The target was a DUF2118 domain-containing protein from Thermogladius.

Target sequence: MYYFPAVLIPCSSNARWCLVENQLCPSNDSCTEGVGFCVVEYESALNRVDFSNSQVLDDMVVIDKYGAGIRGSSGVYLRKGDRVCLQEVSSAYAYLTKKEGDAVKRGERIGFALSVKGAVRTVKSVCEGIITLIVNITWETPEKYIIVVVKEDELRRIHVREDKGGCVKERAG

Starting minibinder sequence: QSESEIRKRRQLRLYQRNLRRFREVREAHGGEPPPDDPDDFGDGDEPENFDEVEAALERNIAELQ

Predicted starting complex, target first:
Amino acid sequence: MYYFPAVLIPCSSNARWCLVENQLCPSNDSCTEGVGFCVVEYESALNRVDFSNSQVLDDMVVIDKYGAGIRGSSGVYLRKGDRVCLQEVSSAYAYLTKKEGDAVKRGERIGFALSVKGAVRTVKSVCEGIITLIVNITWETPEKYIIVVVKEDELRRIHVREDKGGCVKERAG
Amino acid sequence: QSESEIRKRRQLRLYQRNLRRFREVREAHGGEPPPDDPDDFGDGDEPENFDEVEAALERNIAELQ
């Protein structure tokens, strides 16, 4: 079963998530040991990408399951200044055969495109690493996707915890 | 329900439309690729095998159902 991942950004009020080091957990209270995060519209992730310099413009978290039934679920933390590889796929009709979390090598097939006149092309990755975002920006014909890839050795992995009332502080008096 | 489910359904609808269009084009050209056109793709790779393209799209649709 496939589902789209979720995007979270830092927020100071009504944060439903708290990131402490590499652990992201639900929050009922203020996130005093880490940074609070709020879910945003997936497509808005592109507002946090600097297309001119191919880097992350502002911090964001991408998780592969949005809060539900997470058991060892993972995500990535995209930090301001992190380098990204960007690829646009634009055609009358397009479909990708990869999804967020998949590894890709340069030249690897990631989909197909069909023109209005019926020409068919294989879409090949220009990037190498882990796909962190696949953003459909048109949702109509002509179709356009932005793919965001981070090198595997530069990827900041996080662990998403299902929880127990959030990021619990283990304060001992 | 969740935004993930909404996007899944939107993606499924797009793939279903893509499959219908692909089959229409294939039938109109008798299974042969159309000629290249300078307004087409620009820098795309050479045309693919149509059977492989159709199978991949069918697989994508099945995964979203």

All structures and changes in binding described here were predicted by computation, and none was measured.

The first mutant changed the binder's loop, with D to E at position 40 and E to Q at position 48. D40 had hydrogen-bonded to the target's S115, while E48 had no stable partner. Predicted binding was weaker, so the starting design remained the reference. Q48 reached the target's F112, V120 and T122, but E40 lost the hydrogen bond and other loop contacts disappeared, suggesting an unhelpful shift of the loop.

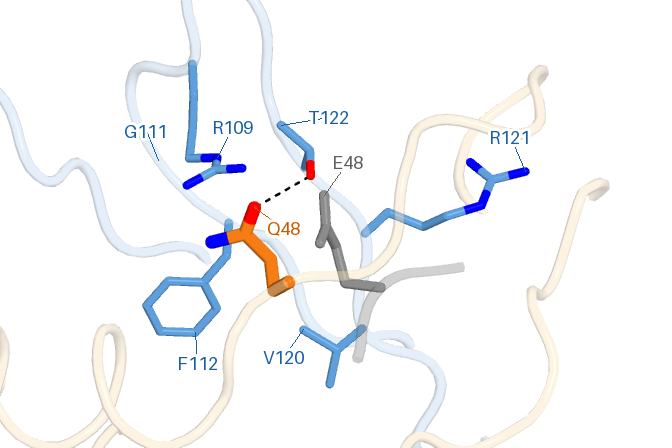
E to Q at position 48 near the target's F112, V120 and T122, with the old side chain gray, the new one orange and target residues blue. These views use one predicted model apiece and draw its polar contacts as dashes; the text goes by what most predictions agree on, which may be fewer bonds.

Next came R to H at position 21, E to P at 32 and D to N at 43. Only R21, in the first helix, had held the target, at Y93, L114 and the V116 backbone. The modelled interface improved, and this mutant became the reference. H21 kept those contacts, packed against V116 and bonded to the S115 backbone, while N43 bonded to the target's backbone at T122 and K124. P32 found no partner. The compact histidine and the added hydrogen bonds may both have helped.

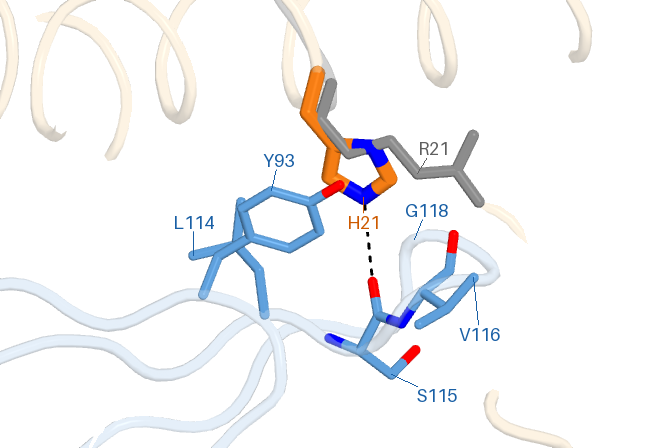
R to H at position 21, beside the target's Y93, L114, S115 and V116.

E to P at position 46 was paired with A to S at 56, in the second helix. E46 had grazed the target's V120 and R121, and A56 its Y95, T97 and F112. Predicted binding was stronger, and both substitutions were carried forward. P46 rested on R121 and S56 hydrogen-bonded to Y95. Proline may have stiffened the loop, while serine supplied a hydroxyl with little extra bulk.

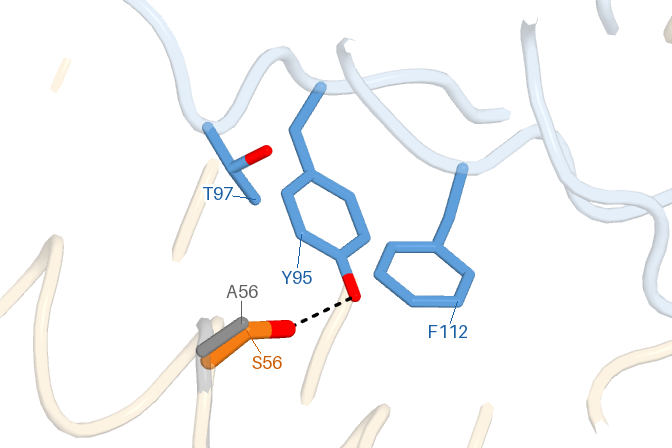
A to S at position 56, with the target's Y95, T97 and F112.

Another mutant combined D to E at position 37, D to Y at 40 and L to F at 57. D37 had bonded to the target's S115, D40 now lacked a steady contact, and L57 lay against the target's Y95. The modelled interface deteriorated sharply. E37 kept its bond, Y40 only brushed the surface, and F57 touched the target's Y95 and L114. The larger side chains may have fitted poorly, though the contacts revealed no clear cause.

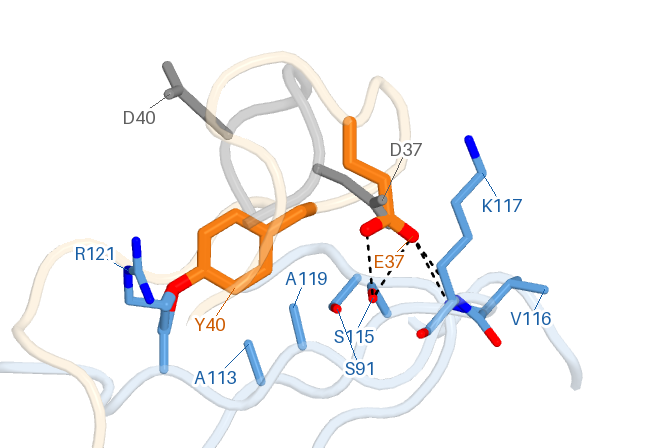
D to E at position 37 and D to Y at 40, near the target's S91, S115 and K117.

R to E at position 7 came with V to I at 53 and L to A at 57. R7 had lain across the target's F4, Y42 and W139, forming salt bridges with E43 and E100. V53 had contacted the target's Y95 and F112, and L57 its Y95. Predicted binding was much weaker. E7 lost the aromatic packing and, despite a salt bridge to the target's K65, put negative charge beside E43. Repulsion was a plausible cause, although the other substitutions, both still touching Y95, could have contributed.

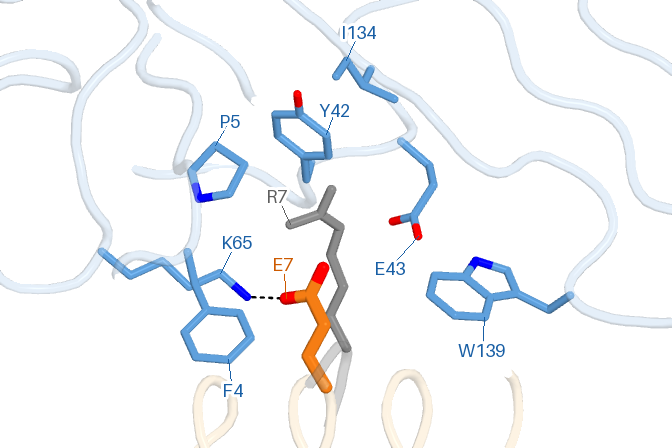
R to E at position 7, among the target's F4, Y42, E43, K65 and W139.

Q to T at position 11 was tested with L to F at 64. Q11 had packed against the target's F4 and W139 and hydrogen-bonded to Y145, while L64 touched its Y2 and F4. A large deterioration of the modelled interface followed. F64 retained leucine's partners, but T11 kept only F4. Threonine was probably too short to span this aromatic patch, though the bulk of F64 may also have mattered.

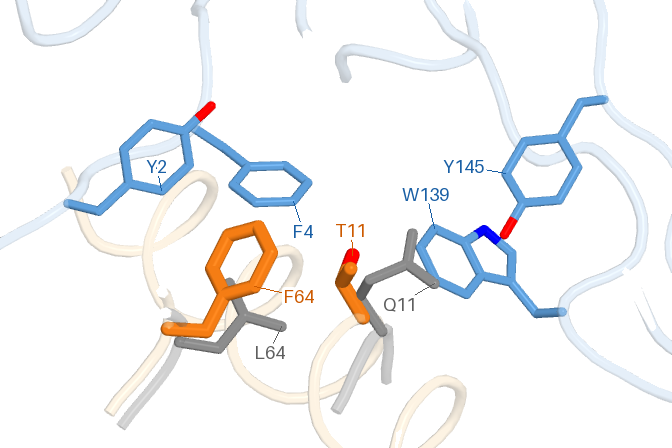
Q to T at position 11 and L to F at 64, with the target's Y2, F4, W139 and Y145.

F to A at position 22 accompanied P to V at 47. F22 had rested on the target's L114 and V120, and P47 on its F112, V120 and T122. The modelled interface improved, making this the new reference. A22 hardly touched the target, while V47 packed against F112, V120 and R121 and formed a backbone hydrogen bond with V120. Unlike proline, valine has a backbone NH to donate, which may explain the gain. Removing the ring at 22 may also have made room for the binder's P32, which now reached V120.

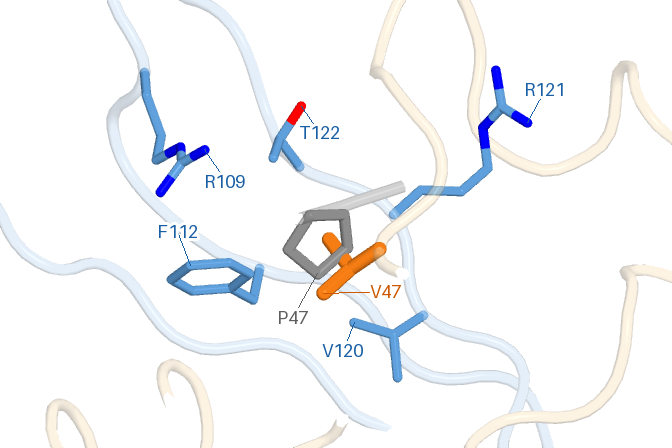
P to V at position 47, beside the target's F112, V120 and R121.

The next substitutions were R to W at position 7, D to N at 36 and S to I at 56. R7 had contacted the target's F4, Y42, W139 and E43, D36 had formed a salt bridge with its K117, and S56 had bonded to its Y95. Predicted binding was far weaker. The binder could not be placed reliably, so its new contacts were unknown. Lost charge pairs, a lost hydroxyl and added bulk were all possible causes.

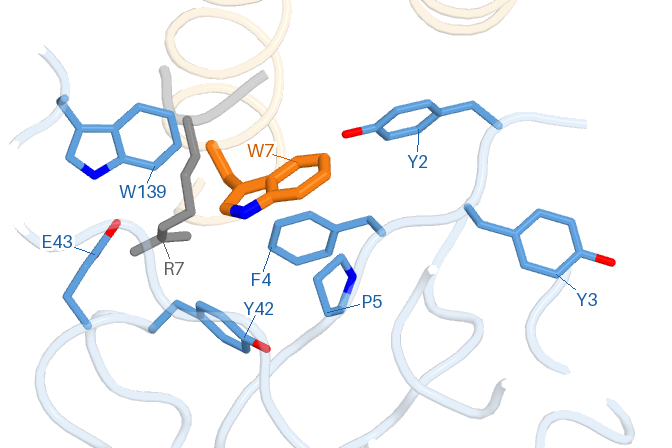
R to W at position 7, near the target's F4, Y42, E43 and W139.

L to A at position 14 was combined with F to Y at 50 and E to L at 63. L14 had touched the target's W139 and E143, F50 its V120, and E63 had paired with its K99. Predicted binding hardly moved, and the reference stood. A14 still touched W139, Y50 added a hydrogen bond to the target's G118 backbone, and L63 gave up the salt bridge. Gains and losses may have cancelled.

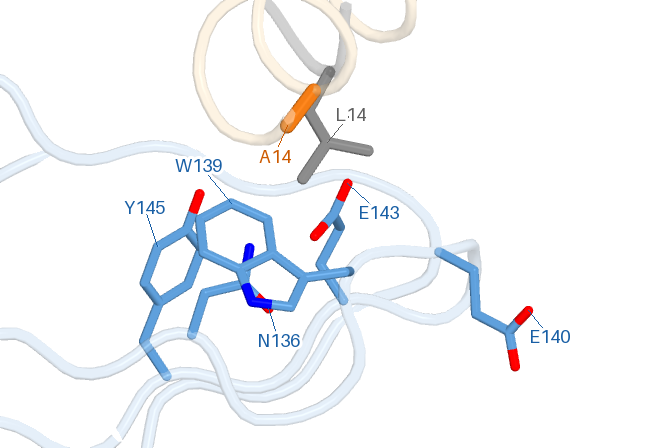
L to A at position 14, with the target's W139 and E143.

Y to M at position 15 went with F to K at 41. Y15 had leaned on the target's Y95, and F41 had covered its A113, L114, S115, A119 and R121. The modelled interface deteriorated. M15 kept the Y95 contact, whereas K41 merely skimmed the target's S90. Losing the broad packing of the ring at 41 was the likelier cause, and lysine's charge would be a poor match for R121.

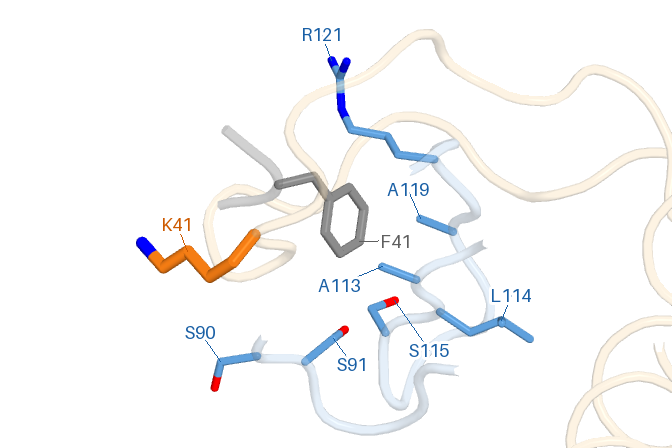
F to K at position 41, near the target's S90, A113, A119 and R121.

F to Y at position 41 was then tried with V to I at 47. F41 had occupied the target's patch around A113 and A119, and V47 had contacted its F112, V120 and R121. The modelled interface was essentially unchanged, and neither substitution was kept. Y41 covered much the same patch, and I47 preserved the backbone bond to V120. Both sites apparently tolerated similar chemistry.

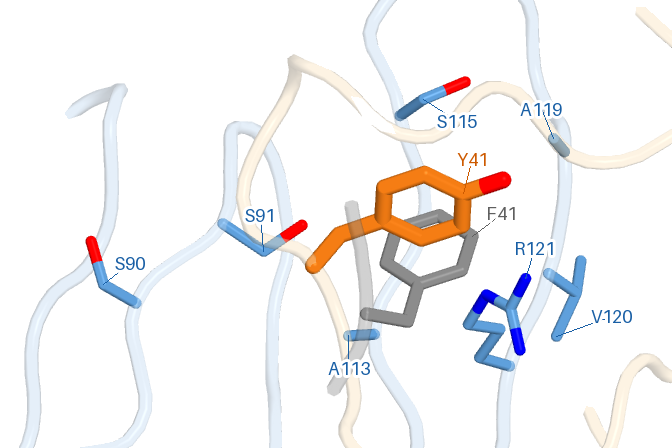
F to Y at position 41, with the target's S91, A113, A119 and R121.

R to E at position 17 was joined by V to E at 47. R17 had packed against the target's Y93, and V47 against its F112, V120 and R121. Predicted binding weakened. E17 scarcely reached Y93, while E47 kept valine's contacts and added a salt bridge to the target's R109 and a hydrogen bond to T122. These may not have repaid the cost of drawing a charge out of water, or of the packing lost at 17 and along the loop.

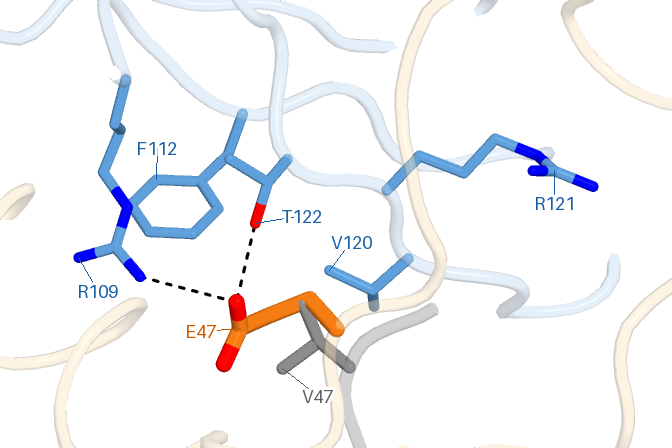
V to E at position 47, among the target's R109, F112, V120 and T122.

Another pair was P to E at position 33 and E to Q at 52. P33 had lain over the target's K117, G118 and A119, while E52 touched its F112 and formed a salt bridge with R109. Predicted binding stayed about level, leaving the reference in place. E33 had no lasting contact, and Q52 kept only F112. The binder's P34 and P35 picked up contacts, perhaps compensating.

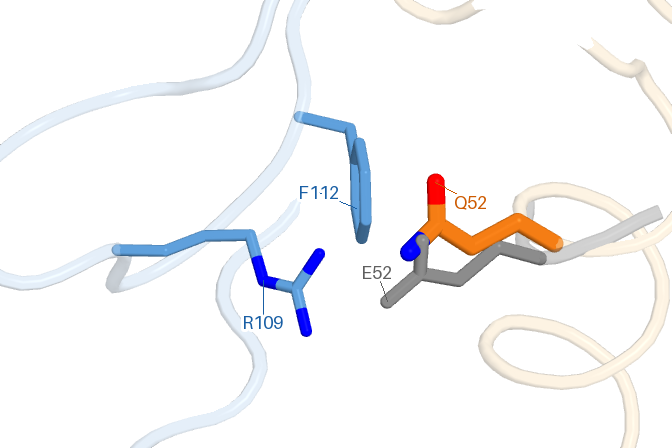
E to Q at position 52, beside the target's R109 and F112.

E to Q at position 3 came with R to K at 7. E3 had sat near the like-charged E41 of the target, and R7 against its F4, Y42, W139 and E43. No appreciable change appeared in the modelled interface, and the reference was retained. Q3 made no steady contact and K7 touched only F4. Either arginine was dispensable, or relieving the repulsion at position 3 offset its loss.

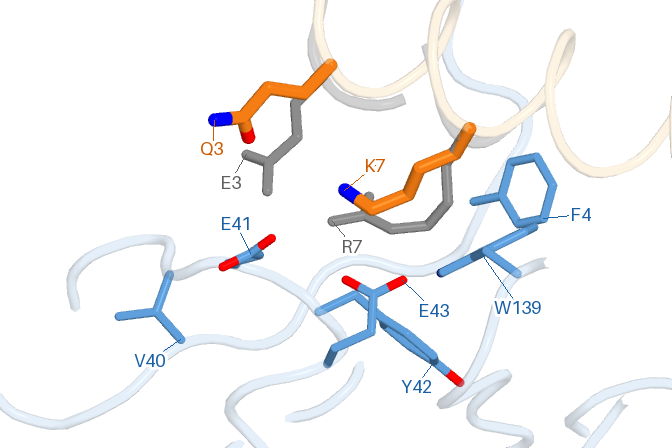
R to K at position 7 and E to Q at 3, near the target's F4, E41 and E43.

E to Q at position 52 returned, this time with L to I at 57. E52 had contacted the target's R109 and F112, and L57 its Y95. The modelled interface deteriorated greatly. Q52 was left grazing R109, and I57 still touched Y95, but the binder's L14 and N18 lost the target's E143. Since Q52 had been tolerated earlier, suspicion fell on isoleucine, whose branching close to the backbone may have disturbed the seating of the helices.

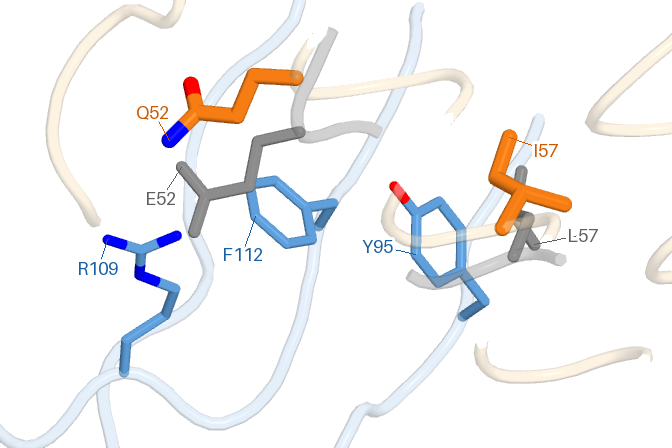
E to Q at position 52 and L to I at 57, with the target's Y95, R109 and F112.

E to R at position 3 was paired with E to V at 5. E3 had been close to the target's E41, and E5 had no regular partner. Predicted binding remained much the same, and neither was adopted. R3 formed a salt bridge with E41, while V5 stayed unengaged. A charge pair at this edge of the interface seemed to be worth little.

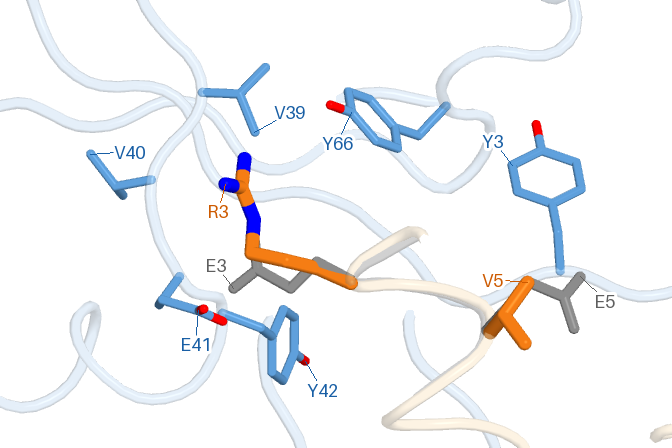
E to R at position 3 and E to V at 5, near the target's E41 and Y42.

R to Y at position 7 was tested with L to I at 64. R7 had contacted the target's F4, Y42, W139 and E43, while L64 only brushed its Y2. The modelled interface held steady, so the reference stayed. Y7 packed against the target's P5, Y42, E43 and W139 and bonded to the backbone of I134 and N136, while I64 had no stable contact. Tyrosine's packing and hydrogen bonds apparently replaced what arginine had offered.

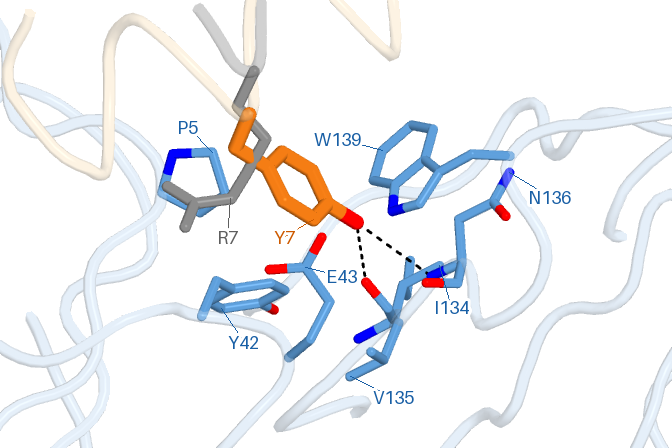
R to Y at position 7, among the target's Y42, I134, N136 and W139.

The best design overall carried H21, A22, P32, N43, P46, V47 and S56. Its modelled interface was confidently placed, and its predicted binding was much stronger than the starting design's.

Final sequence: QSESEIRKRRQLRLYQRNLRHAREVREAHGGPPPPDDPDDFGNGDPVENFDEVEASLERNIAELQ

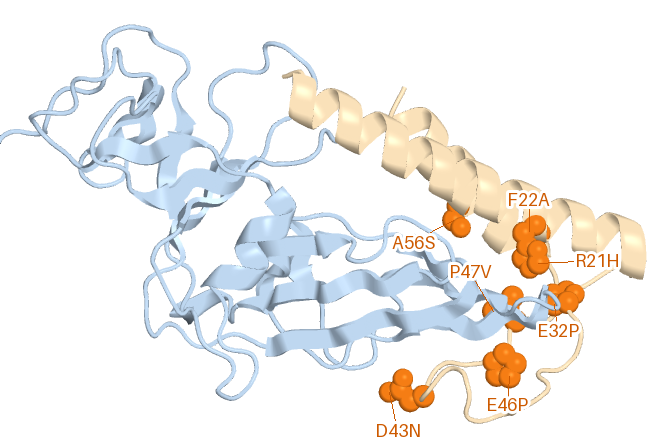
The final complex, with the target pale blue, the binder pale orange and side chains that differ from the start as orange spheres.

The predictions favored a binder that covered the target's aromatic residues with its helices and laid its loop along the stretch from F112 to K124, though no substitution was tested alone. In the first helix, they favored a long polar Q11 against the target's F4 and W139, N18 bonding to its A94 and E143, and H21 beside its Y93 and V116. Binder position 7 accepted arginine, lysine or tyrosine, whereas glutamate and tryptophan appeared only in mutants with much weaker predicted binding.

In the loop, the predictions favored an aromatic ring at binder position 41 and valine or isoleucine at 47, with a backbone bond to the target's V120. Around the target's Y95, they favored a small hydroxyl at binder position 56 and leucine at 57, where every replacement accompanied a large predicted loss. They argued against charges at 41 and 47 or a short side chain at 11, and gave little reward for extra salt bridges.